# A minibinder for a Rubrivivax DUF985 protein

The target was a DUF985 domain-containing protein from Rubrivivax.

Target sequence: MPERAQALIDRLKLKPHPEGGHYAELYRSQQTVATARGERRGLTTIDFLLVRGERSAWHRVRSCEVWHLLEGGPLALWQLSPDLQTIEQVVLDADCRRHVVPADWWQTAEPMGEFAYCGATVGPGFEFEDFGFGRDDAALRSAIGRLAPDLHRLL

Starting binder sequence: SSKYKGYYAAVMVLDKDDPEDIEGAARRAARALREGADVLVFGKPEDSYLRAFDLVRRRAEELLGEELDLLELEKYGQFLMAIYRIRNRR

Predicted starting complex, target first:
């Protein structure tokens, strides 16, 4: 564990995230909005930390998610379209610190350096029912095999 | 073998009331435990998931033929989380 990453975990009281790495929820708005999936908070945001050897496992969120690289990096991020036809890579670094993963796109990430400390903001706000692992989705597993077999390691 | 020792595998209980979700989670947990990982079980951050977590543990124990220790159980942020380890691995 890099010294700086351990300091972040301790100060921000980060705990394990189901997709990998460590997180803490910083904010969950009181304002709500109606969606096709029911009522949601206006937004939620977390602190999210990945250290070398960790990854954000392939997953899907039913809302849009903004990644902000706050410290460290670079961060390699991939997104795979809901129709399972295309895969795109984005690298977050000092010159490009933000990326929006659209709702329903599959996504995965890993640090390219010692660590990546990020913010992750979800709008409409995150609820448990909105999350799904790629490893539990046969069609996604097959799509990774077709489009980018080397990325099976991130399931 | 190898790098999964001392590493966590994450398993999610999607629907606490669906026996198929509980069985699926237990099978994934048992597989990861057999391969040497500790298992993180995640669910919705509400007490109604505590029974589902216990059902996952019990079923995983049946599938493994081994008892599991509960190392941690906590509601944290967006999830309920438990950490399980095979007792005999100590």
């Amino acid at each position: 564990m890099p010294e700086r990453a351990q300091a972040l975990i301790d100060r921000l009281k980060l705990k394990p995230h189901p997709e990998g790495g460590h997180y803490a929820e910083l904010y969950r708005s009181q304002q709500t909005v109606a969606t096709a999936r029911g009522e949601r908070r206006g937004l939620t945001t977390i602190d999210f930390l990945l250290v070398r050897g960790e990854r954000s496992a392939w997953h899907r969120v039913r809302s849009c998610e903004v990644w902000h690289l706050l410290e460290g990096g670079p961060l390699a991020l991939w997104q795979l379209s809901p129709d399972l036809q295309t895969i795109e890579q984005v690298v977050l670094d000092a010159d490009c610190r933000r990326h929006v993963v659209p709702a329903d796109w599959w996504q995965t990430a890993e640090p390219m350096g010692e660590f990546a400390y990020c913010g992750a903001t979800v709008g409409p706000g995150f609820e448990f029912e909105d999350f799904g692992f790629g490893r539990d989705d046969a069609a996604l597993r097959s799509a990774i095999g077709r489009l980018a077999p080397d990325l099976h390691r991130l399931l | 073998s190898s790098k999964y020792k001392g590493y966590y595998a994450a398993v999610m209980v999607l629907d606490k009331d669906d026996p198929e979700d509980i069985e699926g989670a237990a099978r994934r947990a048992a597989r990861a435990l057999r391969e040497g990982a500790d298992v993180l079980v995640f669910g919705k951050p509400e007490d109604s998931y505590l029974r589902a977590f216990d059902l996952v543990r019990r079923r995983a124990e049946e599938l493994l033929g081994e008892e599991l220790d509960l190392l941690e159980l906590e509601k944290y942020g967006q999830f309920l989380m438990a950490i399980y380890r095979i007792r005999n691995r100590r």

All structures and binding outcomes described here were predicted by computation rather than measured.

## The target's phenylalanine patch and Lys15

Trial 1 made the replacements L14R and E74L in the starting binder. Its loop residue Leu14 had grazed target Phe128, while Glu74, on the third strand, had formed a salt bridge with target Lys15. The pair was predicted to strengthen binding greatly, giving the best design so far. Arg14 brushed target Phe128, Phe131, Gly132 and Phe133, Leu74 lay against target Lys15, and binder Met81 gained contact with target Pro18. Broader packing may have outweighed the lost salt bridge, though neither replacement can take the credit alone.

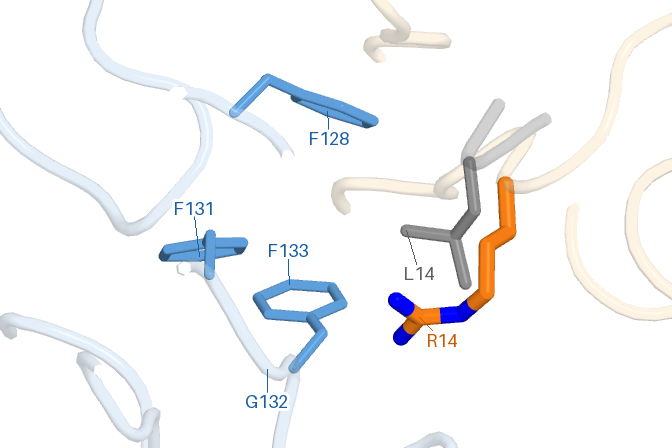
L14R, with the old side chain in gray, the new one in orange, and target Phe128, Phe131, Gly132 and Phe133 in blue. These views use one predicted model apiece and draw its polar contacts as dashes; the discussion ignores those that don't recur across predictions.

Trial 2 combined R28P and F42I. Binder Arg28, in the first helix, had paired with target Asp136, and Phe42, on the second strand, had rested against target Pro18, Phe128, Phe131 and Phe133. The variant underperformed in silico and was dropped. Pro28 made no lasting contact, and Ile42 retained only target Pro18 and Phe133. The missing salt bridge, proline's strain on a helix or the reduced aromatic packing could each be responsible.

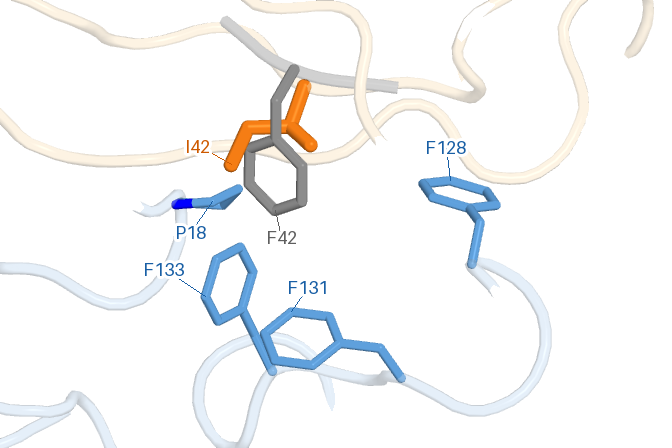
F42I beside target Pro18, Phe128, Phe131 and Phe133.

Trial 3 changed two binder loop residues with K44I and Q78I. Lys44 had lain against target Phe128 and formed a salt bridge with Glu129, while Gln78 had touched target Phe126. The modelled interaction got much weaker, and neither replacement was kept. Ile44 held only target Phe128, Ile78 met target Phe126, Glu127 and Phe128, and the binder shifted position. The branched, nonpolar side chains may have favored a poorer placement.

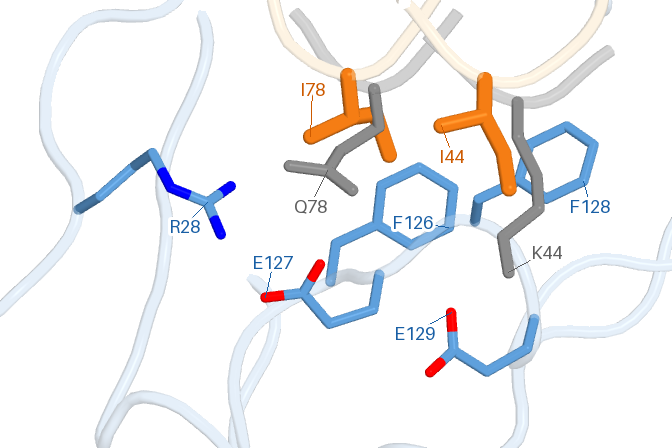
Q78I and K44I with target Arg28, Phe126, Glu127, Phe128 and Glu129.

Trial 4 made F79L alone. The binder's loop residue Phe79 had nestled among target His17, Pro18, Phe126 and Phe128. The variant was predicted to bind far worse, so phenylalanine stayed. Leu79 reached only target Pro18 and Phe128. Leucine is also hydrophobic, which suggests that this site depends on the breadth of a flat ring.

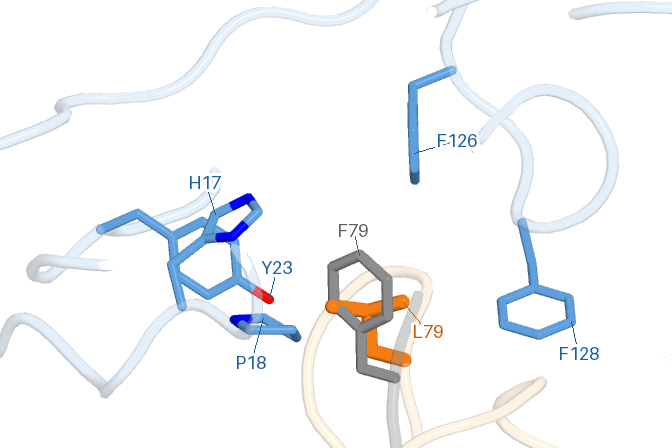
F79L among target His17, Pro18, Tyr23, Phe126 and Phe128.

## The binder loops beside target Tyr23 and Glu129

Trial 5 introduced Y76D. Binder Tyr76 had touched target Lys15, Tyr23 and Ala24, with backbone-mediated hydrogen bonds to Tyr23 and Glu25. This variant outperformed the best design so far in silico and took its place. Asp76 formed a salt bridge with target Lys15 and a hydrogen bond with Tyr23. Binder Met81 now reached both of those residues, and binder Leu40 reached target Pro16. Giving the target lysine an acidic partner again probably helped, as may the closer packing nearby.

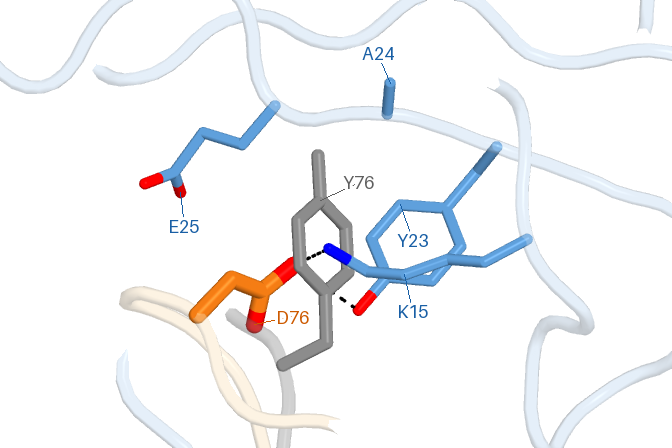
Y76D with target Lys15, Tyr23, Ala24 and Glu25.

Trial 6 applied K44A to the binder lysine that touched target Phe128 and paired with Glu129. Predicted binding was essentially unchanged, and Lys44 was retained. Ala44 still touched target Phe128 but had no salt bridge. That charge pair therefore seemed dispensable, as is common when water competes for both partners.

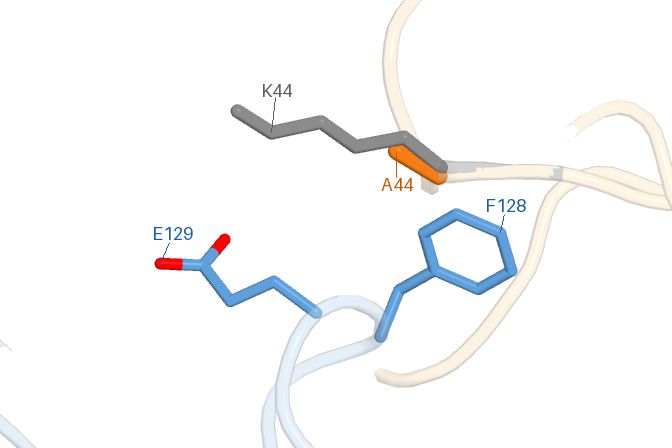
K44A next to target Phe128 and Glu129.

## The binder's strands and flanking loops

Trial 7 paired M12Q with G43P. Binder Met12, on the first strand, had leaned on target Phe128, Phe131 and Phe133, while Gly43, on the second, had only skimmed Phe128. By the model, the variant was less likely to bind, and it was set aside. Gln12 kept only target Phe128, binder Phe79 lost that ring, and binder Glu46 came near the like charge of target Glu129. Pro43 still made little contact, but its rigid backbone may have displaced its neighbors. The two replacements' effects could not be separated.

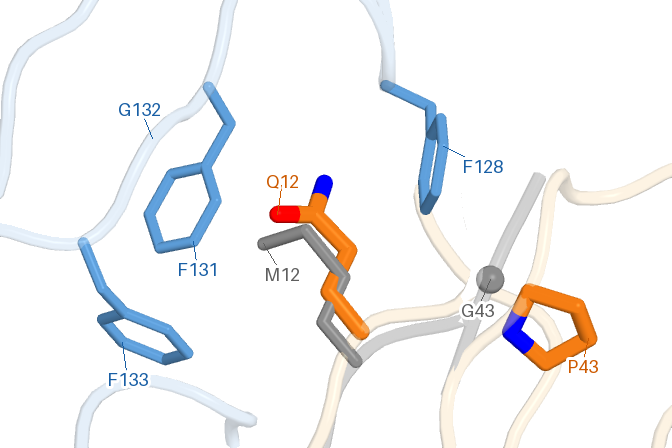
M12Q and G43P with target Phe128, Phe131, Gly132 and Phe133.

Trial 8 tested L40Y on the binder's second strand, where Leu40 had sat against target Pro16 and Pro18. The replacement was predicted to weaken binding and was not adopted. Tyr40 touched only Pro16, so the larger, more polar ring probably fitted the proline pair less well.

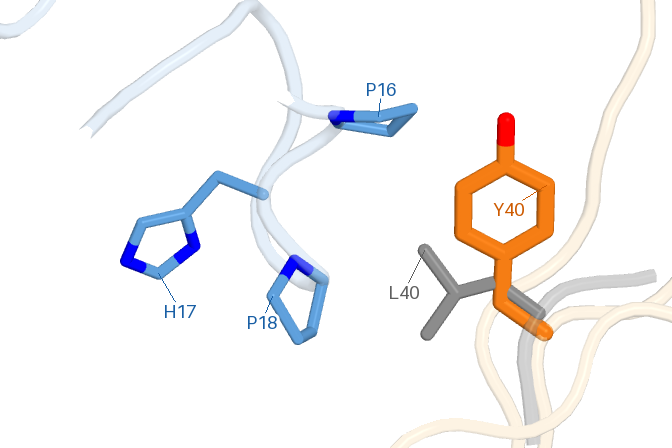
L40Y beside target Pro16, His17 and Pro18.

Trial 9 made K3R and F79K. Binder Lys3 had no regular partner, whereas Phe79 had contacted target His17, Pro18, Phe126 and Phe128. The variant underperformed badly in silico and was discarded. It could not be placed reliably on the target, so no new contacts could be read. Given trial 4, exchanging the ring for a charged chain was the likelier cause.

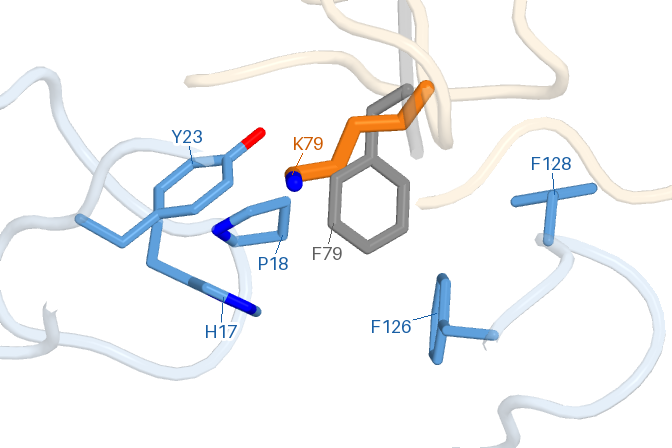
F79K, laid onto the earlier design's pose, with target His17, Pro18, Tyr23, Phe126 and Phe128.

Trial 10 made S2V near the binder's amino terminus, where Ser2 had no persistent contact with the target. The modelled interaction stayed about the same, and serine remained. Val2 found no partner either, which probably explains the indifference.

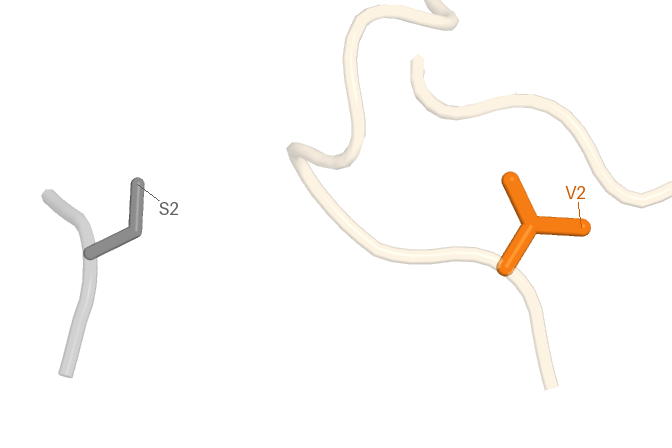
S2V, with the old binder laid onto the new pose and no target residue close enough to draw.

Trial 11 combined K44W and M81V. Binder Lys44 had met target Phe128 and Glu129, and Met81, on the fourth strand, had spanned target Lys15, Pro18 and Tyr23. The pair was predicted to weaken binding sharply and was rejected. Trp44 spread over target Phe126, Phe128, Phe131 and Phe133, but Val81 lost touch with the target, and binder Ala10 lost its backbone hydrogen bond to target Arg135. Valine may have been too short, or tryptophan may have pried apart other parts of the interface.

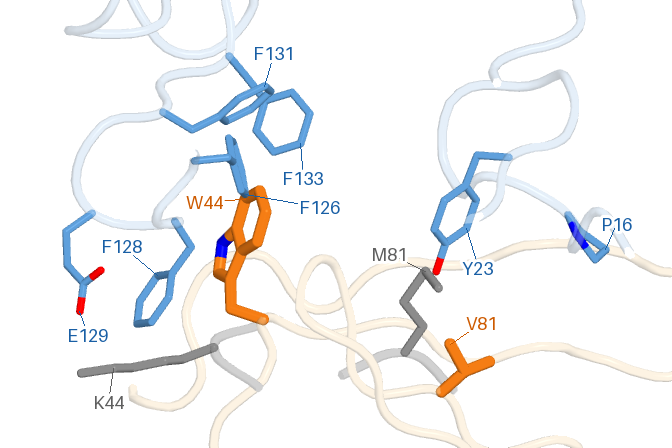
K44W and M81V with target Pro16, Tyr23, Phe126, Phe128, Glu129, Phe131 and Phe133.

Trial 12 introduced Y4R and F42Y. The binder's loop residue Tyr4 had grazed target His22, while Phe42 had contacted target Pro18, Phe128, Phe131 and Phe133. The variant was predicted to bind worse and went no further. Arg4 had no stable contact, Tyr42 kept the same partners, and binder Met12 lost target Phe131. A hydroxyl may be costly in such nonpolar surroundings, but the contacts did not settle the cause.

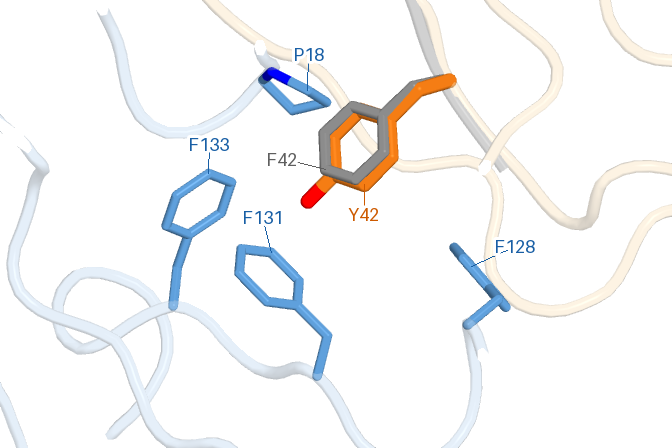
F42Y against target Pro18, Phe128, Phe131 and Phe133.

## Around target Pro18 and Phe128

Trial 13 made A10L and Q78K. Binder Ala10, on the first strand, had touched target Pro18 and Phe133 and made a backbone hydrogen bond to Arg135. Binder Gln78 had hydrogen-bonded to target Glu25 and touched Phe126. By the model, the variant was far less likely to bind, and both replacements were dropped. Leu10 kept its contacts and added target Glu19, while Lys78 hydrogen-bonded to target His17 instead of Glu25. Either crowding at position 10 or the changed polar partner could have hurt.

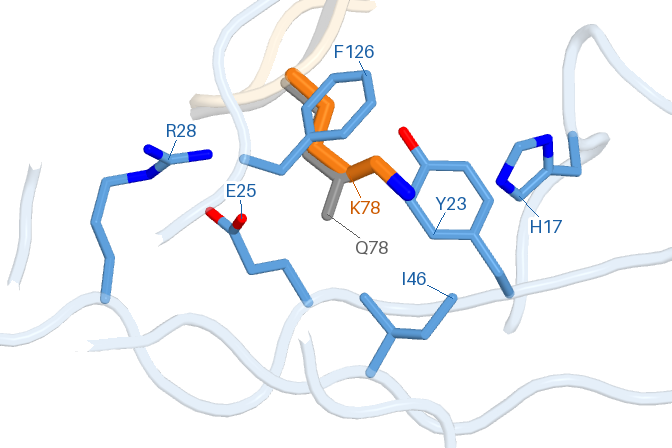
Q78K with target His17, Tyr23, Glu25, Arg28, Ile46 and Phe126.

Trial 14 paired L40F with K44E. Binder Leu40 had contacted target Pro16 and Pro18, and Lys44 had contacted target Phe128 and Glu129. The modelled interaction became far weaker, so neither was kept. Phe40 lost target Pro18, as tyrosine had, and Glu44 sat close to the negative charge of target Glu129. Repulsion can cost more than simply removing a salt bridge, and it may have compounded a poorly fitting ring.

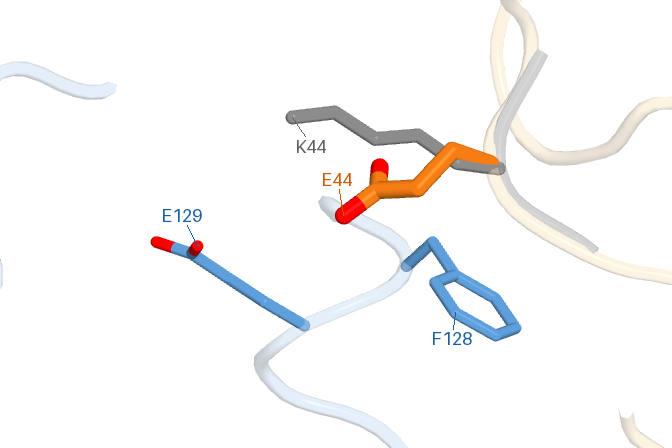
K44E beside target Phe128 and Glu129.

Trial 15 combined M12Q and R14K. Binder Met12 had lain against target Phe128, Phe131 and Phe133, and Arg14 had hydrogen-bonded to the backbone of target Phe131. The variant was predicted to bind better and became the best design so far. Gln12 again kept only target Phe128, but Lys14 formed a salt bridge with target Asp136. Binder Ser1, Ser2 and Tyr4 also settled onto target Lys13, Lys15 and Pro16, respectively. These gains may have offset the lost methionine packing. M12Q had also appeared in trial 7, with the opposite outcome, so its own effect remained uncertain.

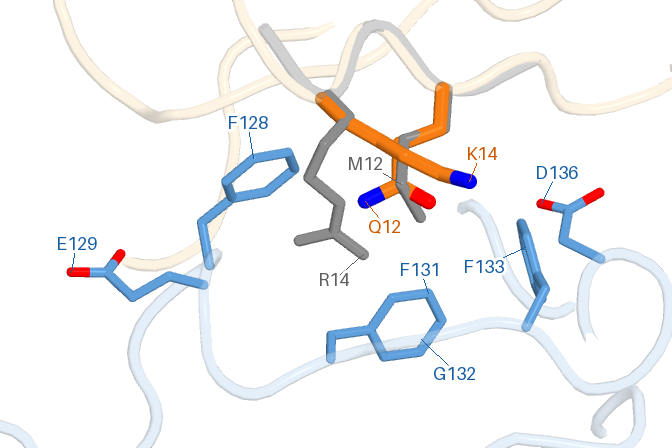
M12Q and R14K with target Phe128, Glu129, Phe131, Gly132, Phe133 and Asp136.

Trial 16 tested Q12H and L40F. Binder Gln12 had touched target Phe128, and Leu40 had touched target Pro16 and Pro18. In silico, the variant underperformed by a wide margin and was abandoned. Both new side chains kept those partners, and Phe40 added target His17. However, binder Ser1 and Ser2 lost their contacts, and binder Tyr8 lost a hydrogen bond to the backbone of target Gly21. Bulk from either ring may have dislodged these neighbors.

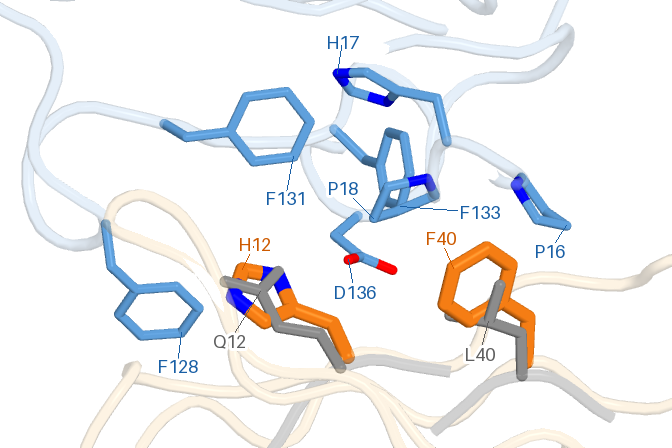
L40F and Q12H with target Pro16, His17, Pro18, Phe128, Phe131, Phe133 and Asp136.

Trial 17 made A10L alone. Binder Ala10 had fitted against target Pro18 and Phe133, with its backbone bonded to Arg135. The replacement was predicted to weaken binding greatly, and alanine stayed. Leu10 kept only target Pro18. Binder Tyr7 found target Gly53 and Glu54, but the binder's terminal serines came away and its Tyr8 lost a hydrogen bond to target His17. A larger side chain probably prevented the strand from seating as before.

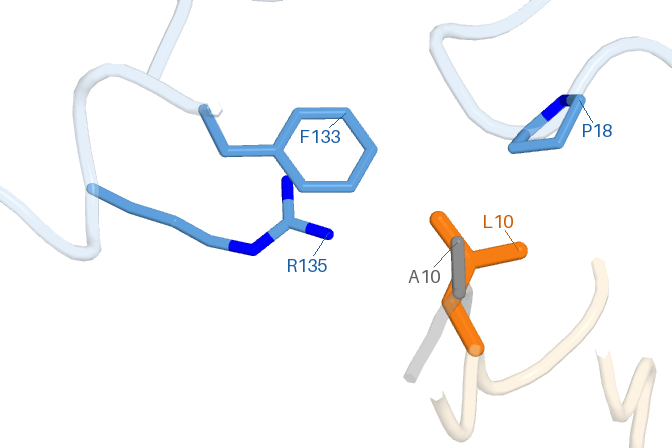
A10L beside target Pro18, Phe133 and Arg135.

Trial 18 combined A10Q and K44T. Binder Ala10 had contacted target Pro18, Phe133 and Arg135, and Lys44 had contacted target Phe128 and Glu129. The variant was predicted to bind much worse and was not carried forward. Gln10 retained only target Pro18, Thr44 retained only target Phe128, and binder Ser1, Ser2 and Tyr4 lost their contacts. Since trial 6 had tolerated losing the salt bridge, bulk at position 10 was the likelier cause.

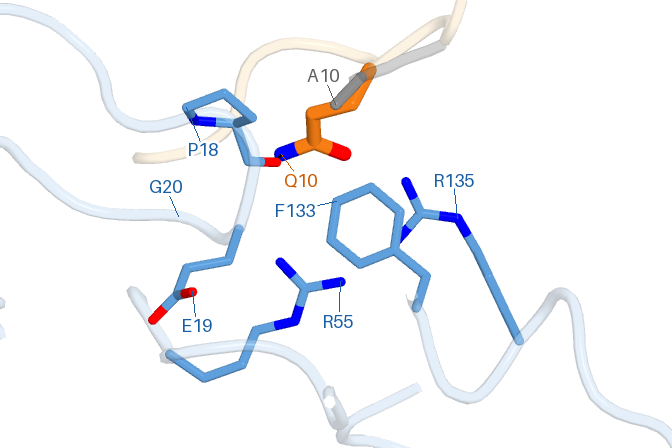
A10Q with target Pro18, Glu19, Gly20, Arg55, Phe133 and Arg135.

## The interface as a whole

The best design overall came from trial 15. It differed from the start by M12Q, L14K, E74L and Y76D and was predicted to bind far better, with a confidently modelled interface.

Final binder sequence: SSKYKGYYAAVQVKDKDDPEDIEGAARRAARALREGADVLVFGKPEDSYLRAFDLVRRRAEELLGEELDLLELLKDGQFLMAIYRIRNRR

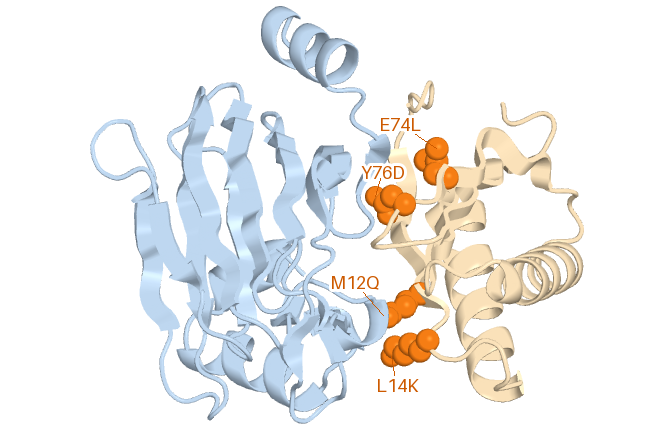
The final complex, with the target in pale blue, the binder in pale orange and the side chains that differ from the start as orange spheres.

The predictions favor a closely fitted nonpolar center over target Pro18 and the neighboring phenylalanines. Single replacements gave the clearest support for binder Phe79, a small Ala10 that permits the backbone bond to target Arg135, and an aliphatic Leu40. Binder Phe42 and the long Met81 also appear to carry the interface, although they were changed only in pairs.

Around that center, the predictions favor complementary charges, most clearly binder Asp76 facing target Lys15. Binder Lys14 facing target Asp136, along with binder Leu74 and Gln78, is supported by paired replacements only, while the salt bridge from binder Lys44 appears optional. The models argue against enlarging binder position 10, putting a ring at 40 or removing the ring at 79. Less certainly, they disfavor an acid at 44 and proline at 28 or 43.